Nanobody variants against UPF0102 protein FJX46_14925

The target is the UPF0102 protein FJX46_14925 from Alphaproteobacteria. Its site is a largely hydrophobic helical face, flanked by a pair of arginines and a proline-rich loop.

Target sequence: MNPRASAWRQGVLAEWLCLAWLAVKGYAILARRFRCPVGEIDIVARRGDTLVAVEVKARRDFDAAVSALTLRQRERILRAAEYFRLGLGARAPAGTRFDLMLVAPWRPPRHIENAWRAGE

Starting binder, a 123-residue nanobody: EVQLVESGGGLVQPGRSLTLSCAASGFSISFSALGWYRQAPGKQRELVAAIVSTLTEYADSVKGRFTISRDNAKNSIYLQMNSLRPEDTALYYCAIYAFSLRGGSLYLERTYWGQGTQVTVSS

In silico complex, binder last:
């Protein structure tokens, strides 16, 4: 088994597709794999005056990817986004948005804006 | 020094075709996301076509008429524009989003833009 090929095909490719897709759509990438004591965010981006926390689900098929987001994961993302905003201080964008990005083999990423809101 | 040079623009009649080229120097396009954008007077710049890995995306207004491609050996990206319409009149830009792999993690290091090439579709 070739671990390098596996990393390139699964984790690295999925992350690259998401970052690249966001970039071509005009998002500024602020952080990747952000971790803090209260949670984690796959991608932190900015579009205009909105901080966008993006959760990435990469599965072998698209339907499996859609079903993977749990309430617990959403809560951790919410807490991590708040933590990230505090770190920006006065520079923090006025709004916060939570997006889901679904990546499956041989398909363009599906970017679902406002996939959930705080308290949902 | 990284440079992007667009070419292939011009004045053409409706229904005709053009091929835009964007030659990159000082940087390899092999691990990059690539796009063509356009801006008409008084309008915001809009995405026309993008290529990421083997996947492409097009603006709805150009689907079926335009094709983005790349040639890694020539370090160039292309936009084939068929069945041109007056509404396609704009300054066309190429952009390269350069990623690198450092310590197992991907980074968007830089975005490069060309100076643009004018396409005018008129009788």

Residues are numbered sequentially along each chain, not by an antibody scheme. The structures and binding effects may be plausible, but all are computed rather than measured. Each mutant is made from and compared with the current lead, initially the starting binder.

1. A33W enlarges a CDR1 alanine that rests against target Ala20. The predicted effect is strongly negative. No reliable bound pose emerges, probably because an indole cannot fit where a methyl group meets the helix.

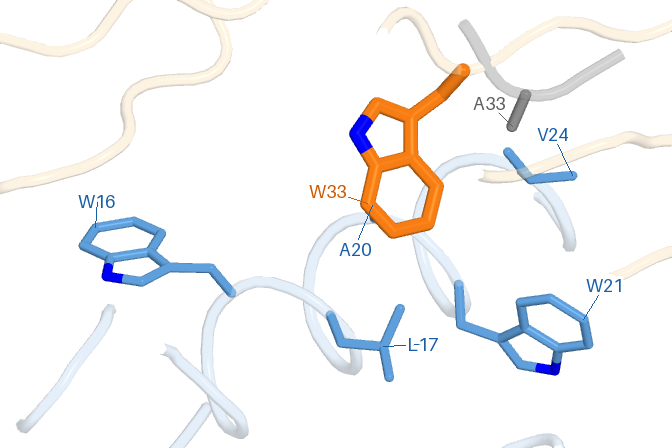
A33W near target Trp16, Ala20 and Val24, with the old side chain gray, the new one orange and target residues blue. These views use one predicted model apiece and draw its polar contacts as dashes; only those that persist from model to model count as bonds in the text.

2. V52E/L55I/F99K changes three hydrophobic contacts. In CDR2, Val52 touches target Trp16, Leu17, Ala20 and Trp21, and Leu55 touches target Trp21, Arg107 and Pro108; in CDR3, Phe99 covers target Trp16, Leu19 and Ala20. The mutant is a far poorer predicted binder and cannot be placed with confidence. Burying two charges against a nonpolar helix is the likely cause, though no substitution is tested alone.

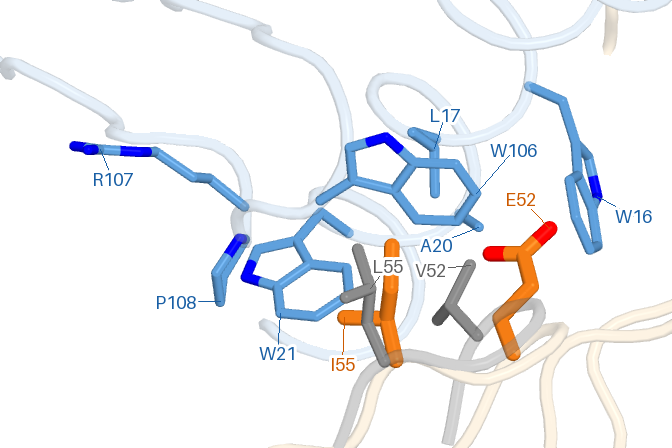
V52E and L55I overlaid on the earlier pose, with target Trp16, Trp21 and Pro108.

3. V52L/F99D alters the two binder residues that share target Trp16 and Ala20. It is predicted to impair binding severely, leaving no dependable pose. Aspartate probably suits this greasy patch badly, and the longer leucine may add crowding.

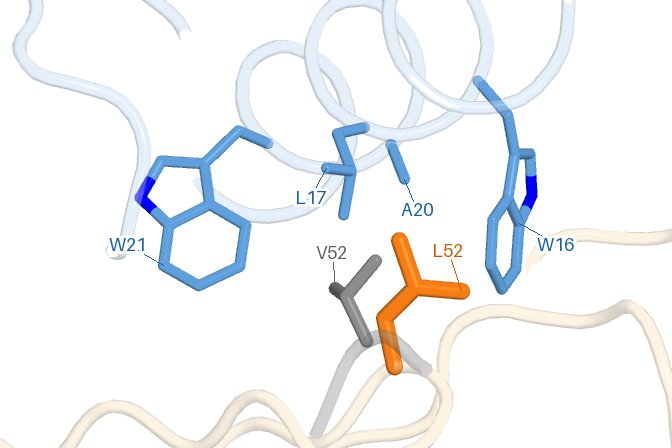
V52L overlaid on the earlier pose, with target Trp16, Leu17, Ala20 and Trp21.

4. L106Y replaces a CDR3 leucine that contacts target Glu15 and Trp16 and forms a backbone hydrogen bond to target Arg32. The mutant is expected to be a stronger binder and becomes the current lead. Tyrosine keeps the bond and lies against target Val12 and Trp16, while binder Val52 gains target Val24 and binder Ala33 loses target Ala20. A ring may sit better beside the tryptophan.

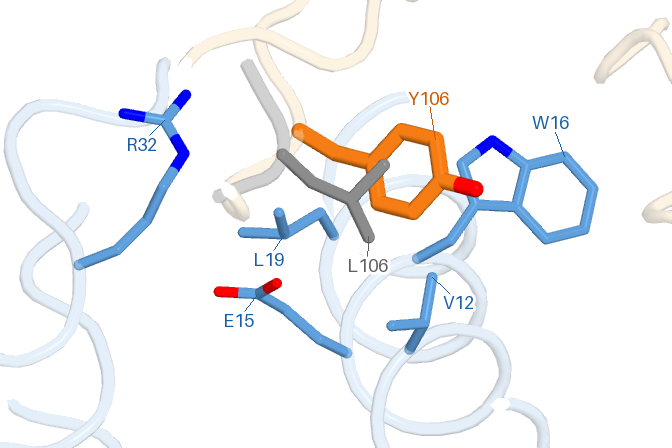
L106Y with target Val12, Glu15, Trp16 and Arg32.

5. L108Y changes a CDR3 leucine that only grazes target Ala23 and Arg32. The predicted effect is strongly negative. The tyrosine makes no lasting target contact, although binder Ser105 gains a hydrogen bond to target Arg32. These contacts do not explain so large a loss.

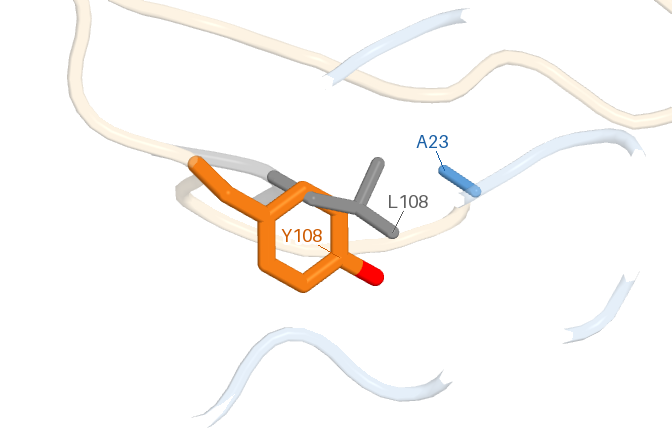
L108Y with target Ala23.

6. F99P removes the binder ring that covers target Trp16, Leu19 and Ala20. This is expected to be a much weaker binder, and its placement is uncertain. Proline offers far less hydrophobic surface and may also distort CDR3.

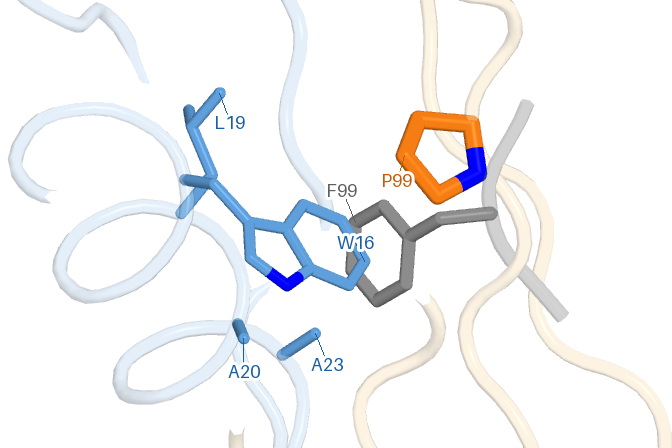
F99P with target Trp16, Leu19, Ala20 and Ala23.

7. E57Q/Y106S/Y107N alters binder Glu57, which touches target Trp21, and two CDR3 tyrosines, the first on target Val12 and Trp16 and the second on target Arg32. The combination is predicted to impair binding greatly. No convincing complex forms, plausibly because small polar side chains cannot replace the packing of two rings, but the individual effects are unresolved.

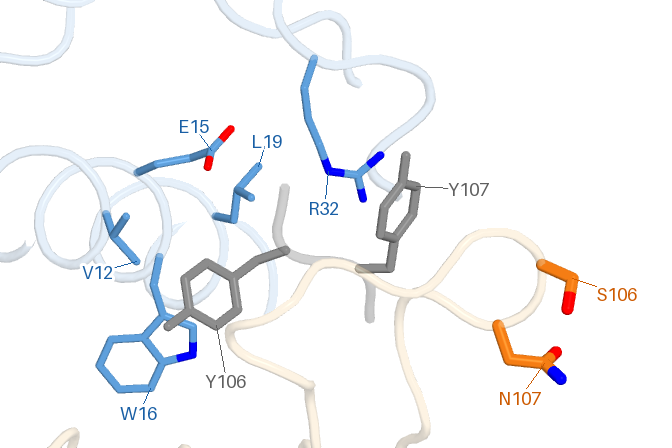
Y106S and Y107N overlaid on the earlier pose, with target Val12, Trp16 and Arg32.

8. F31G/Y97F removes a CDR1 ring that brushes target Trp16 and takes the hydroxyl off a CDR3 ring lying on target Ala23 and Val24. The predicted effect is positive, and both substitutions join the current lead. The contacts are unchanged. Phenylalanine may match this nonpolar patch better, or glycine may ease the shape of CDR1.

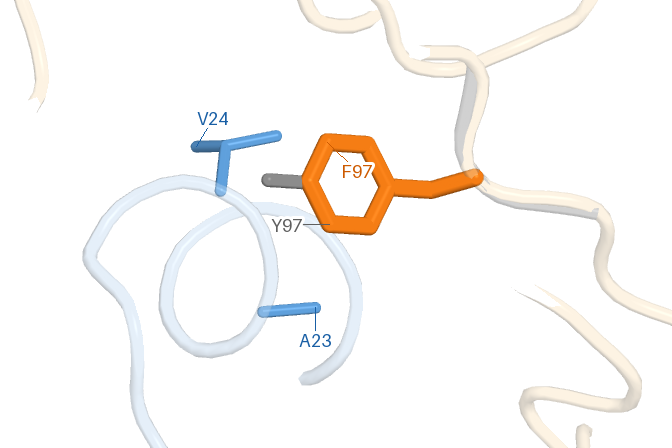
Y97F with target Ala23 and Val24.

9. Y106P replaces the binder tyrosine that meets target Val12, Trp16 and Arg32. The predicted effect is neutral, so the current lead keeps tyrosine. Proline touches target Glu15 and Trp16 and retains the backbone bond to Arg32. The Val12 contact thus seems dispensable, and either kind of ring may serve against Trp16.

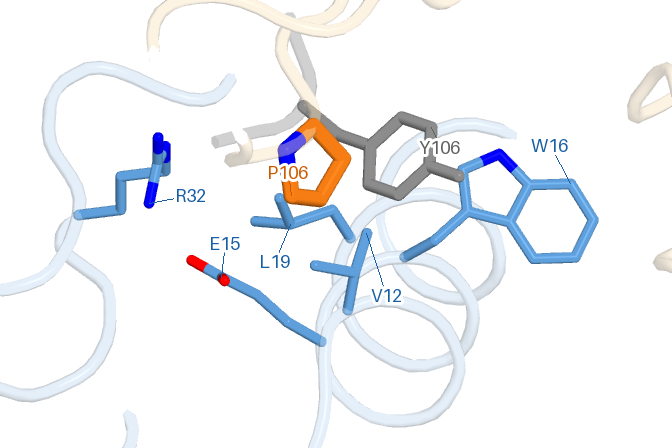
Y106P with target Val12, Glu15, Trp16 and Arg32.

10. V52Y/E57Q changes binder Val52, nestled among target Trp16, Leu17, Ala20, Trp21 and Val24, and binder Glu57, beside target Trp21. The result is a poorer predicted binder. Glutamine keeps its contact, but tyrosine misses target Ala20 and Val24, and binder Leu55 loses target Trp21. The bulky ring may hold CDR2 away from the helix.

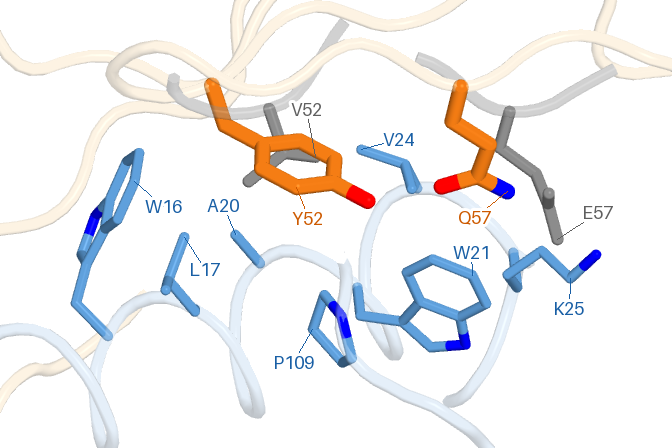
V52Y and E57Q with target Trp16, Ala20, Trp21 and Val24.

11. T56D/E57D/G104F changes two CDR2 residues at target Trp21, the threonine only just reaching it, and a CDR3 glycine whose backbone bonds to target Arg33. It is predicted to improve binding and becomes the current lead. Binder Phe104 keeps that bond and adds target Trp8, and binder Asp57 adds target Pro108, while Asp56 stays peripheral. Binder Ala50, Leu55 and Ser105 gain target Trp21, Trp106 and Glu15 respectively, though CDR2 gives up contacts with target Leu17 and Val24. Broader coverage at both edges of the site may explain the gain.

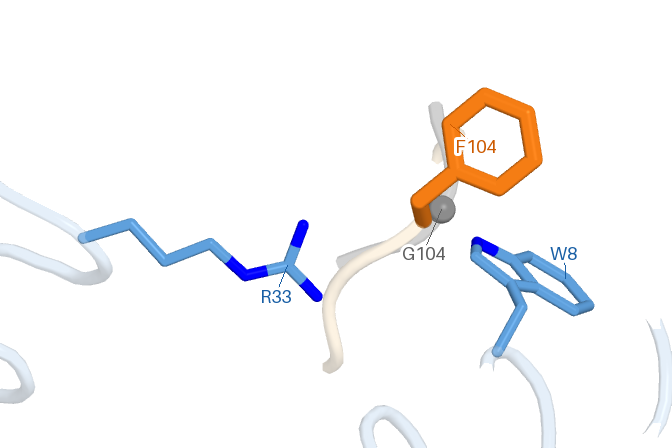
G104F with target Trp8 and Arg33.

12. A50Y enlarges a CDR2 alanine facing target Trp21 and Val24. The mutant is expected to be a weaker binder. Tyrosine touches the same pair, but binder Asp57 loses target Pro108 as binder Val52 regains target Leu17, suggesting that the extra bulk shifts the loop.

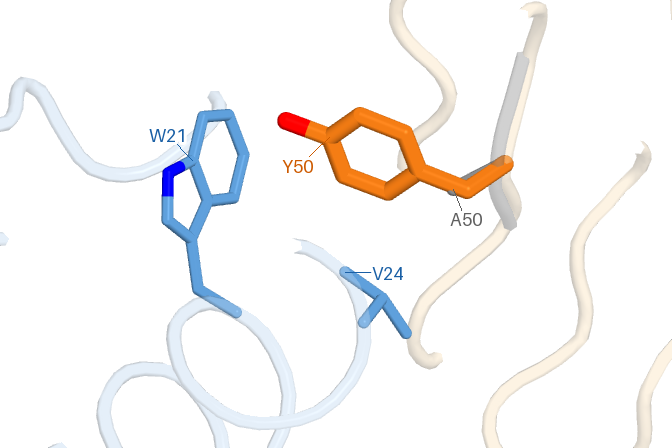
A50Y with target Trp21 and Val24.

13. D57E/F97L lengthens the binder acid on target Trp21 and Pro108 and replaces the ring on target Ala23 and Val24. The predicted effect is negative. Both positions keep their partners, and binder Ser105 gains a hydrogen bond to target Arg32, so the contacts offer no clear explanation. Leucine may cover its patch less fully.

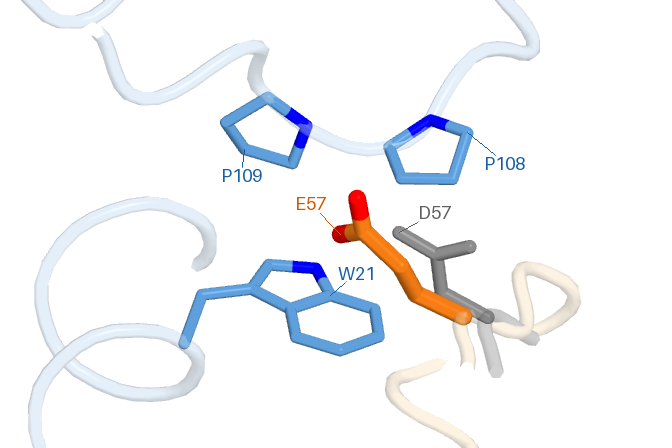
D57E with target Trp21, Pro108 and Pro109.

14. A50N/F97I/Y107M changes the binder alanine on target Trp21 and Val24, the phenylalanine on target Ala23 and Val24, and the tyrosine on target Arg32. This is a far poorer predicted binder. Isoleucine keeps its partners, but asparagine loses Trp21 and methionine scarcely reaches Arg32. Binder Asp57 loses target Pro108, and the backbone bond to target Arg33 disappears. With new contacts at target Leu17 and Lys25, this suggests a shifted, less suitable fit.

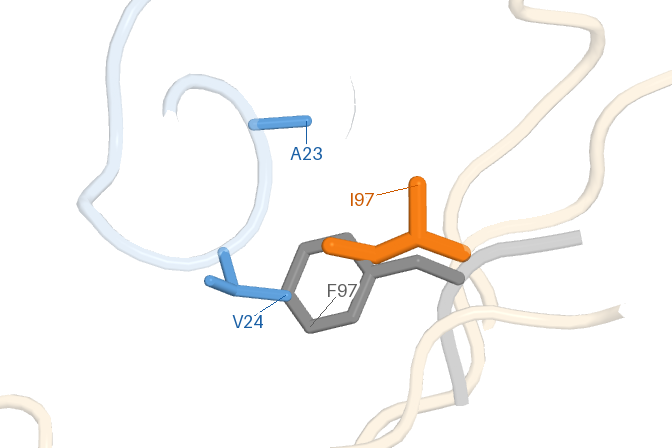
F97I with target Ala23 and Val24.

15. L55G/F104G strips away two binder side chains, one on target Trp106, Arg107 and Pro108 and the other on target Trp8. It is predicted to impair binding severely. Binder Gly55 merely skims target Pro108, and Gly104 keeps only the backbone bond to target Arg33. Binder Val52, Asp57 and Ser105 also each lose a contact, so loosening both edges probably unsettles the whole interface.

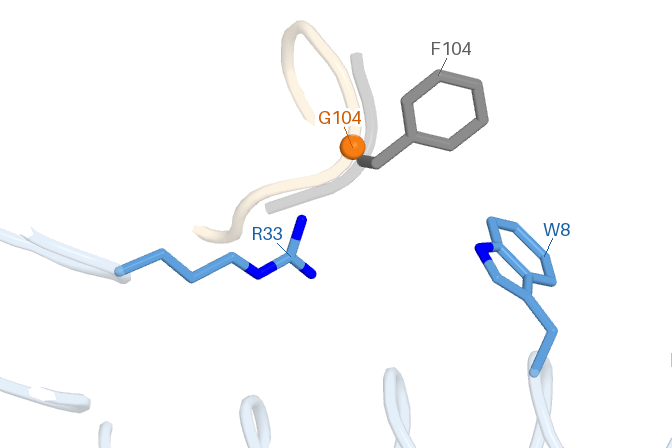
F104G with target Trp8 and Arg33.

16. D56T/F99L/L101I changes binder Phe99, on target Trp16, Leu19 and Ala20, and two marginal contacts: Asp56 near target Trp21 and Pro108, and Leu101 near target Val12. The mutant is expected to be a much weaker binder. Positions 56 and 101 stay marginal, while binder Leu99, Asp57 and Ser105 lose target Leu19, Pro108 and Glu15 respectively. Loss of the ring is a likely contributor, in line with the other mutants at 99.

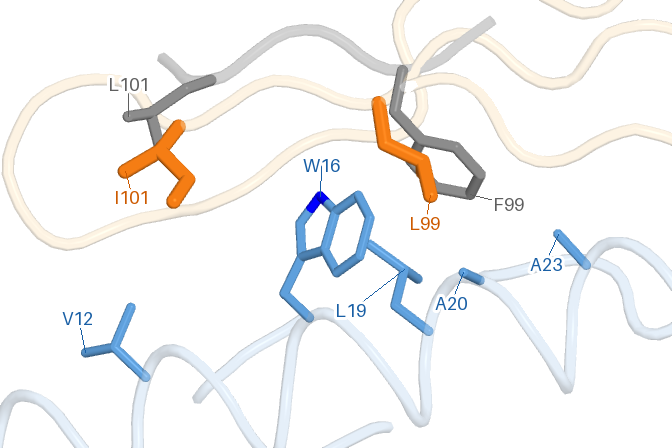
F99L and L101I with target Val12, Trp16, Leu19 and Ala20.

17. D57E/F97L/F104G combines the substitutions of mutant 13, facing target Trp21, Pro108, Ala23 and Val24, with removal of the ring on target Trp8. The predicted effect is negative. Binder Leu97 keeps its partners, Glu57 loses target Pro108, and Gly104 loses target Trp8 but still bonds to Arg33. The outcome resembles that of mutant 13, leaving the separate value of binder Phe104 uncertain.

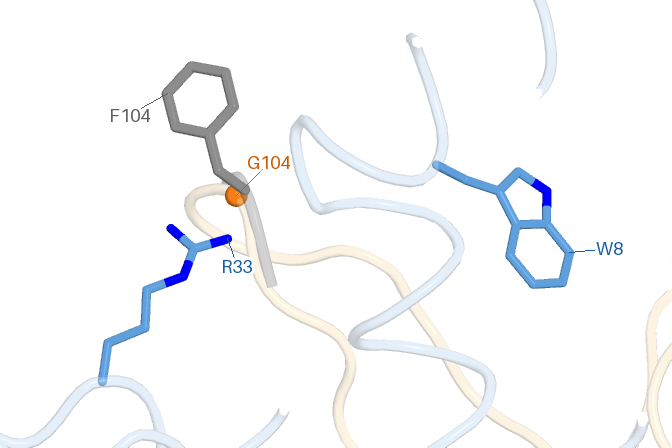
F104G with target Trp8 and Arg33.

The best design overall is mutant 11, which carries F31G/T56D/E57D/Y97F/G104F/L106Y. It is a far better predicted binder than the start, with a confidently modelled interface.

Final sequence: EVQLVESGGGLVQPGRSLTLSCAASGFSISGSALGWYRQAPGKQRELVAAIVSTLDDYADSVKGRFTISRDNAKNSIYLQMNSLRPEDTALYYCAIFAFSLRGFSYYLERTYWGQGTQVTVSS

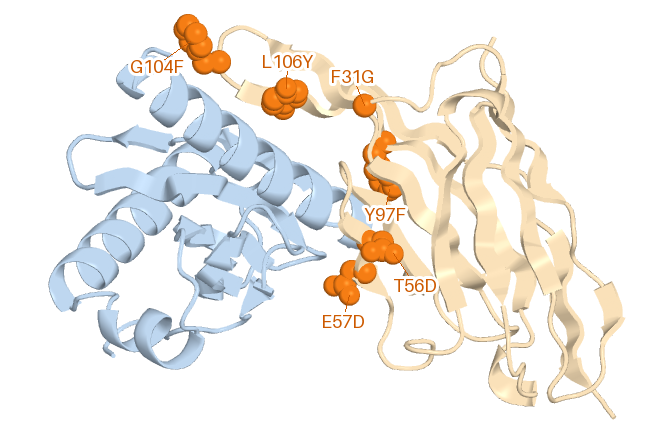
The whole final complex, with the target pale blue, the binder pale orange and side chains that differ from the start as orange spheres.

The predictions favor a close hydrophobic fit over the target helix from Trp16 to Val24. On the binder, this means phenylalanine at 97 and 99, with small nonpolar residues where space appears tight: Ala33, Ala50 and Val52. Framework Tyr37 and Leu47 also meet target Val24 but are never varied.

At one edge, the favored binder sets Leu55 and Asp57 against the target loop around Pro108. At the other, its CDR3 backbone bonds to target Arg32 and Arg33, with Phe104 on target Trp8, tyrosine or proline at 106 on target Trp16, and Tyr107 on target Arg32. Apart from position 106, these edge preferences rest on combined substitutions, as do those at 52 and 97.

The predictions argue against bulky rings at binder positions 33, 50, 52 and 108, charges facing the nonpolar middle of the helix, trimming both edges at once, and every tested replacement of Phe99.